# Redesigning a minibinder against an HTH arsR-type domain-containing protein

The target was an HTH arsR-type domain-containing protein.

Target sequence: MRALQHPDVEDLSLPAVLSALADPVRLRIVAELARSGGIVCGQFDVPVSMSTLSHHLKVLREAGVLRVTPQGSYRTHELRIADMERRFPGVLDSITRAIAVA

Starting binder: SEIARKRRAVRALKKDLQKIAKRYEKAEAEETEESKEEEEELYKELIRIIEKIAELYAEILNQ

Modelled complex:
């Protein structure tokens, strides 16, 4: 089993985080995670194939926006809310507010 | 079309976002009083831009 890479909070890059968030599918993923405490891959309601979803989740994980945790045979995805607020205060909050208005 | 206009606006904002984010990183690393003032201004601009991008994408998805 390959180890999943999660960048340390001190090593987060603002250009990389913002690039990961500036995408319509990834914004939908973030909005769903903001409403839920953890989501397994098959439970996302996004209009893309599973392979495309997996790619988007990888982009978000490698940028440091979400964390993947094994739970039995599943992988649970959660926003790194505390880390993101500590390193880049206001970024996730502004996004979730903008999406909710729509 | 309205969707095409919104997508063009998003592309322009994404370019601005990346430029400003790189300037922010430079200002953060310099650690002078002048760079801290620039850092704060750049961060406020980043928040405004990412909010606008998210709003535009939400509008596009509601079409």
């Amino acid at each position: 089993m390959r180890a999943l890479q999660h960048p340390d909070v001190e090593d987060l890059s603002l250009p990389a985080v913002l690039s990961a968030l500036a995408d319509p599918v990834r914004l939908r993923i973030v909005a769903e995670l903001a409403r839920s405490g953890g989501i397994v891959c098959g439970q996302f309601d996004v209009p893309v194939s599973m392979s495309t979803l997996s790619h988007h989740l990888k982009v978000l994980r490698e940028a440091g926006v979400l964390r993947v945790t094994p739970q039995g045979s599943y992988r649970t995805h959660e926003l790194r809310i505390a880390d993101m607020e500590r390193r880049f205060p206001g970024v996730l909050d502004s996004i979730t507010r903008a999406i909710a208005v729509a | 079309s309205e969707i095409a206009r919104k997508r063009r606006a998003v592309r322009a904002l994404k370019k601005d976002l990346q430029k400003i984010a790189k300037r922010y990183e430079k200002a953060e690393a310099e650690e002078t009083e002048e760079s801290k003032e620039e850092e704060e201004e750049l961060y406020k601009e980043l928040i405004r831009i990412i909010e606008k991008i998210a709003e535009l994408y939400a509008e596009i998805l509601n079409q």

All structures and binding effects here were computed, and none was tested by experiment.

## Round 1: L46G

With L46G introduced, binding was predicted to improve, and the variant became the incumbent, the design to beat. The leucine, in the binder's second helix, had rested on target L14, whereas glycine made no stable contact. However, binder I50 gained target L21 and A22, and binder A54 gained target L27. Removing bulk may have let the helix settle closer.

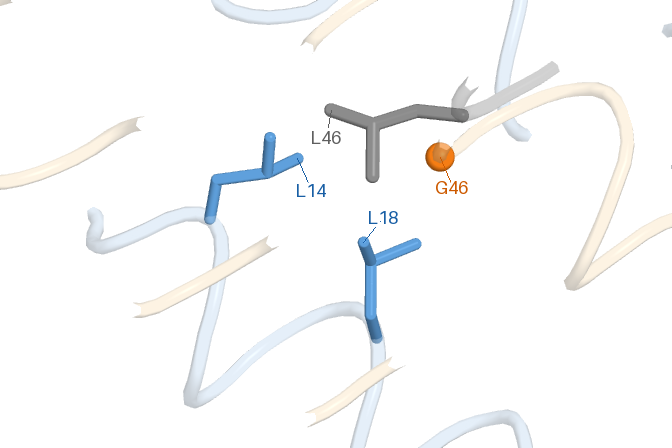
L46G beside target L14 and L18, with the old side chain gray, the new residue orange and target residues blue. Only one of the repeated predictions is pictured each time, with dashes for its possible hydrogen bonds; the text counts only contacts that most of the models share.

## Round 2: I47L + E51K

The I47L + E51K variant was predicted to engage the target more strongly than the incumbent, and replaced it. Leucine kept the contact with target V91, while lysine only grazed target S94 and A98, where glutamate had leaned on S94. These contacts did not explain the gain.

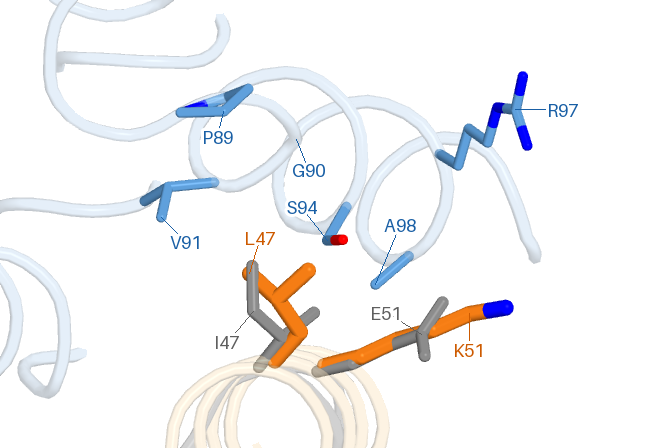
I47L + E51K near target V91, S94, R97 and A98.

## Round 3: A21N + E28W

A21N + E28W versus the incumbent: the predicted advantage stayed with the incumbent. In the first helix, asparagine hydrogen-bonded to target S19 and the P15 backbone but lost alanine's contact with target L14. Tryptophan gave up a salt bridge to target R87 and found no lasting partner. Binder Q18 and E25 also lost hydrogen bonds, so the losses perhaps outweighed the gains.

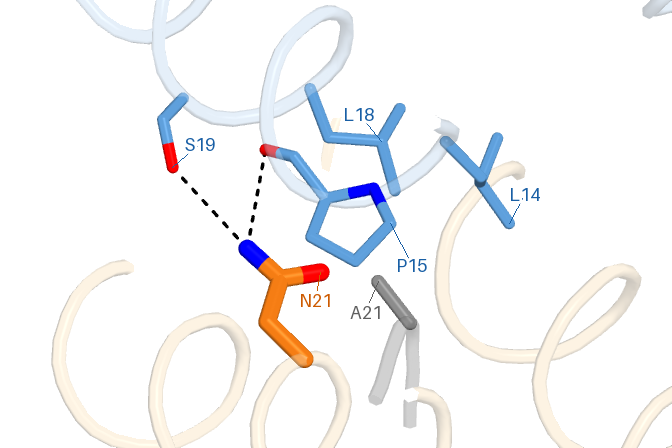
A21N near target L14, P15, L18 and S19.

## Round 4: I50Y + A54Y

I50Y + A54Y was a large setback for predicted binding and was dropped. Binder I50 had nestled among target L18, L21, A22 and I95, with binder A54 against target L27. The variant could not be placed reliably, possibly because this snug hydrophobic region lacked room for one or both rings.

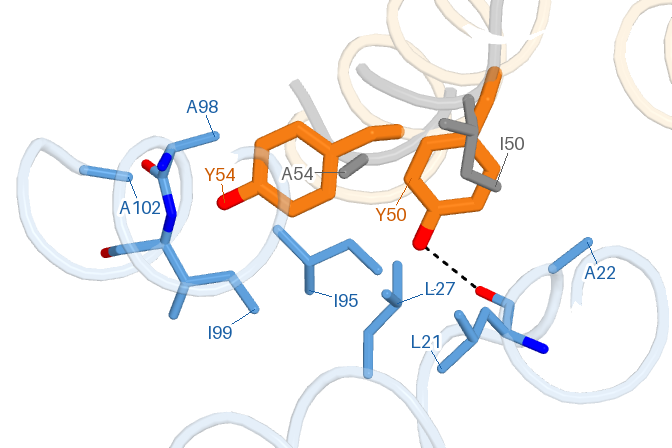
I50Y + A54Y with target L21, A22, L27 and I95.

## Round 5: K14R + Y57M

With K14R + Y57M introduced, binding was expected to weaken greatly, so the incumbent stood. Arginine kept the backbone hydrogen bond to target A22, adding contact with target P24 and a salt bridge to D23. Methionine retained target P24 but lost tyrosine's contacts with D23 and L27. A new salt bridge was thus no guarantee of progress.

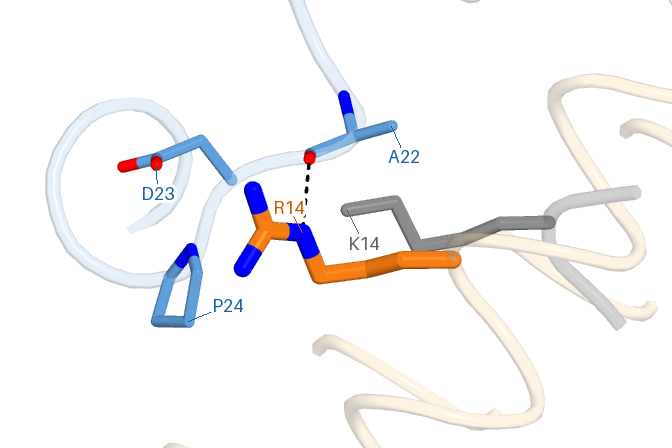
K14R beside target A22, D23 and P24.

## Round 6: A21I + L47E

The A21I + L47E variant engaged the target far less strongly in the model and was discarded. Isoleucine traded target L14 for L18, while glutamate stayed against target V91. Pressing a charge onto that nonpolar side chain was plausibly costly, though the mutations were not separated.

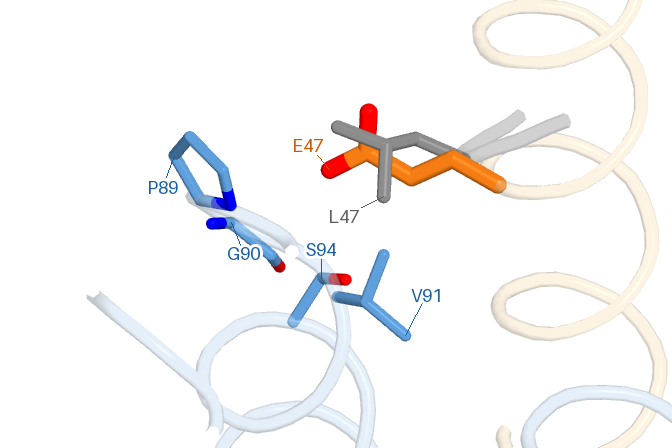
L47E near target P89, G90, V91 and S94.

## Round 7: Y24E + Y43Q

Y24E + Y43Q versus the incumbent: the incumbent held on with a large predicted advantage. Both tyrosines had touched target L14, and binder Y43 had also lain against target F88 and P89, hydrogen-bonding to their backbone. No trustworthy binding arrangement emerged, suggesting that at least one ring anchored the interface.

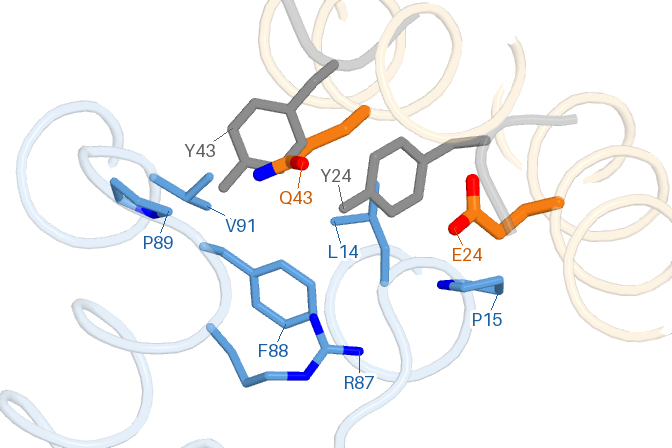
Y24E + Y43Q with target L14, P15, F88 and P89.

## Round 8: A21L + L61W

A21L + L61W was an improvement for predicted binding and was carried forward. The new leucine covered target P15 and L18. Near the binder's C-terminus, where L61 had lacked a stable partner, tryptophan reached target L27, R28 and I99. The added nonpolar burial probably outweighed the hydrogen bonds lost by binder Q18 and E25.

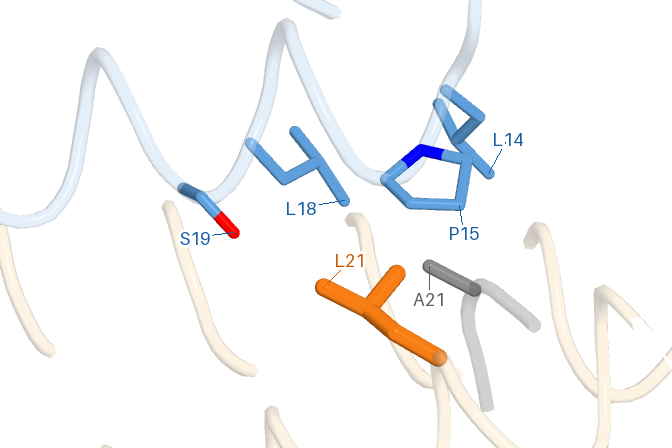
A21L near target L14, P15, L18 and S19.

## Round 9: L21Q + W61M

When L21Q + W61M was introduced, computed binding weakened sharply, and neither mutation was kept. Glutamine hydrogen-bonded to the backbone of target P15 but let go of target L18. Methionine retained only target R28. Both positions surrendered hydrophobic contact, which the hydrogen bond apparently could not replace.

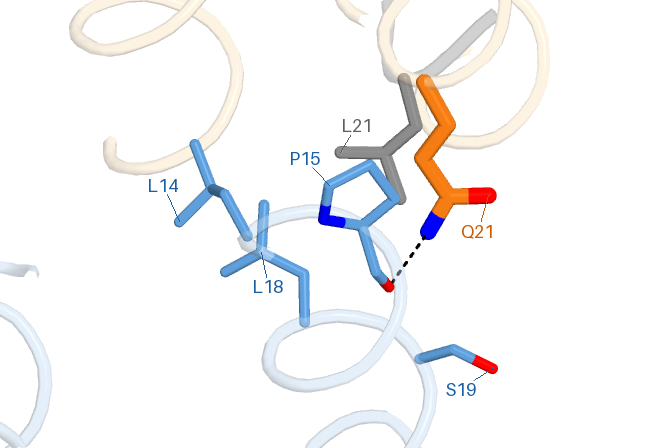
L21Q near target L14, P15, L18 and S19.

## Round 10: G46V + E55V

The G46V + E55V variant was predicted to engage less strongly than the incumbent and was set aside. Binder V46 met target L18, and V55 touched target A98 as glutamate had. Binder I50, however, lost target L21 and A22, the very contacts it had gained in round 1. Bulk at position 46 may again have propped the helix away.

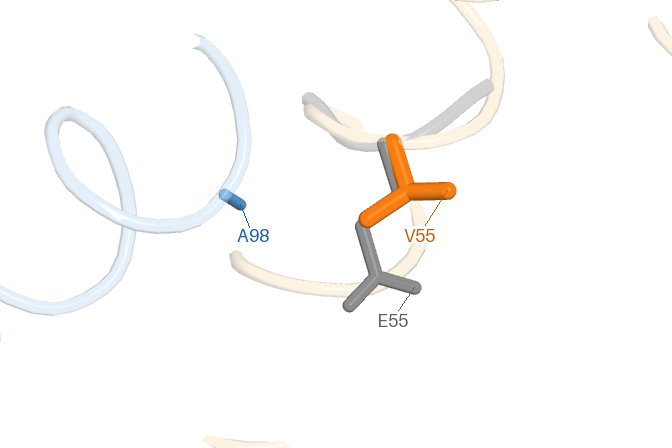
E55V beside target A98.

## Round 11: Y24E

Y24E versus the incumbent: the prediction heavily favored the incumbent, which stayed. Tyrosine had covered target L14 and P15, whereas glutamate merely brushed L14. Binder Y43 also lost its hydrogen bond to target F88, and binder L47 lost target G90. This single mutation suggested that the ring also supported neighboring contacts.

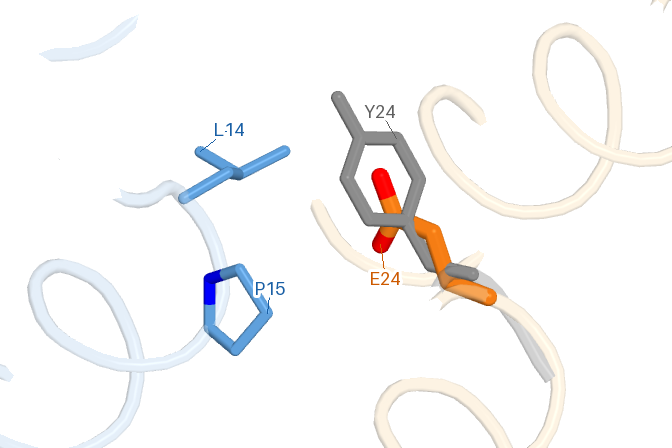
Y24E beside target L14 and P15.

## Round 12: Y57E + E59Q

Y57E + E59Q was an improvement for modeled binding and became the incumbent. Glutamate kept target P24 and L27 but left D23, while glutamine turned a glancing contact with target A102 into a firmer one. The ring at position 57 was evidently dispensable here, but these modest shifts did not clearly explain the gain.

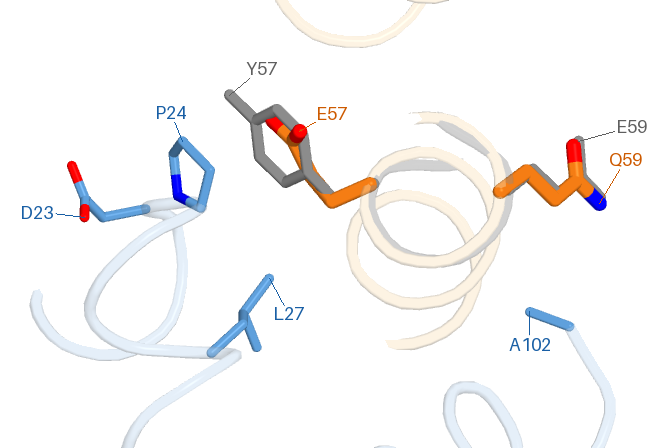
Y57E + E59Q with target D23, P24, L27 and A102.

## Round 13: L21F + Y24V

With L21F + Y24V introduced, binding was predicted to weaken greatly, and the pair was rejected. Phenylalanine exchanged target L14 for S19, and valine scarcely reached target P15. Binder Y43 lost its hydrogen bonds to target F88 and P89. The echo of round 11 suggested that position 24 needed size as well as hydrophobicity, although L21F may have contributed.

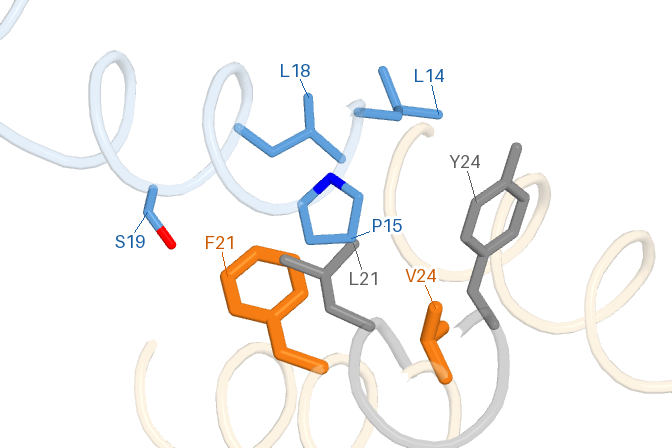
L21F + Y24V near target L14, P15, L18 and S19.

## Round 14: W61M

The W61M variant engaged the target less strongly in the model and was not retained. Methionine lost target L27 and I99 and only skimmed R28, so a flexible chain seemed a poor substitute for the broad indole ring. The drop was milder than in round 9, hinting that L21Q had also hurt, though the incumbent had since changed.

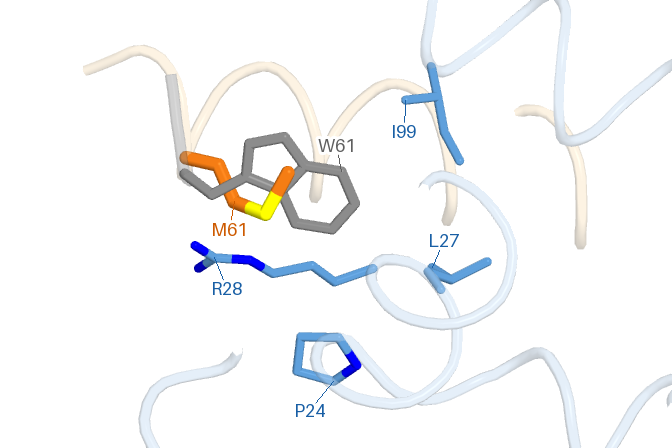
W61M near target P24, L27, R28 and I99.

## Round 15: A58L + W61Y

A58L + W61Y versus the incumbent: the predicted advantage remained with the incumbent. Leucine added target L27 and A102, while tyrosine kept target R28 but swapped L27 and I99 for P24 and P47. Binder I50 and A54 both lost target I95, so gains near the helix end may have come at the center's expense.

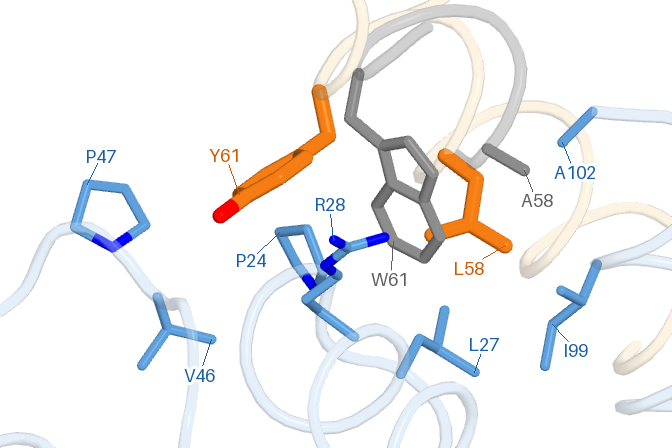
A58L + W61Y with target P24, L27, R28, P47, I99 and A102.

## Round 16: A54F

A54F was a large setback for predicted binding and was left out. Phenylalanine kept target L27 and I95 and added A98 and I99. Yet binder L21, I50 and E57 lost target L14, I95 and L27, respectively. The ring probably acted as a wedge, consistent with the tyrosine tried here in round 4.

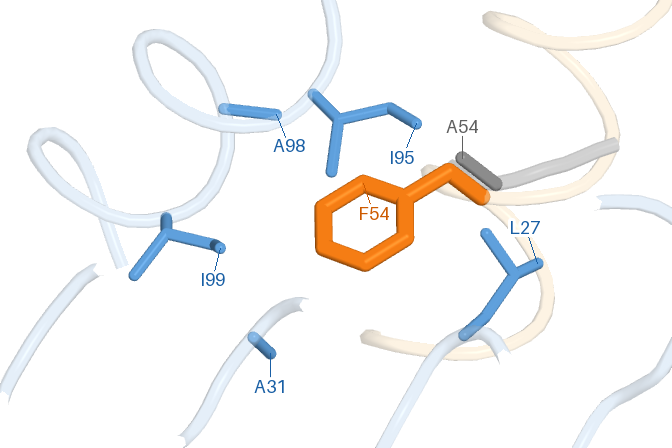
A54F among target L27, I95, A98 and I99.

## The resulting design

The best design combined A21L + L46G + I47L + E51K + Y57E + E59Q + L61W. It was predicted to bind far better than the start, with a confidently modeled interface.

Final sequence: SEIARKRRAVRALKKDLQKILKRYEKAEAEETEESKEEEEELYKEGLRIIKKIAELEAQIWNQ

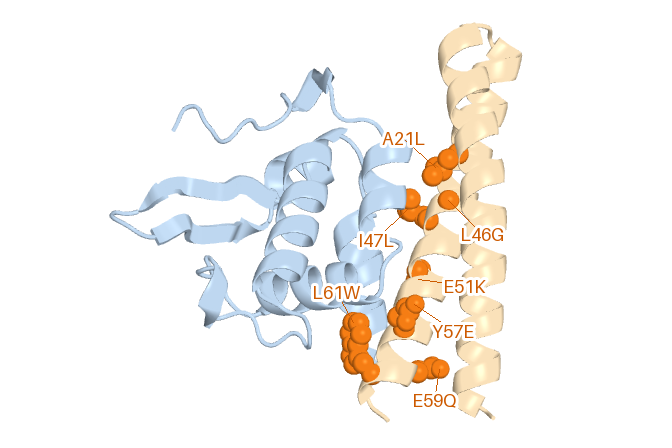
The final complex, with the target pale blue, the binder pale orange and side chains that differ from the start as orange spheres.

## What the predictions favored

The predictions favored a close hydrophobic fit flanked by aromatic residues. At one end, binder Y24 and Y43 covered target L14, with Y43 hydrogen-bonding to the target backbone at F88 and P89. At the other, binder W61 spanned target L27, R28 and I99. Between them, medium aliphatic side chains seemed to suit binder positions 21, 47 and 50, while 46 and 54 did best as glycine and alanine.

The changes to avoid, by these predictions, were bulk at binder positions 46 and 54 and loss of the rings at 24 and 61. Paired mutations argued more tentatively against polar residues at 21, a charge at 47 and a ring at 50. New contacts were worth judging by what they displaced elsewhere in the interface.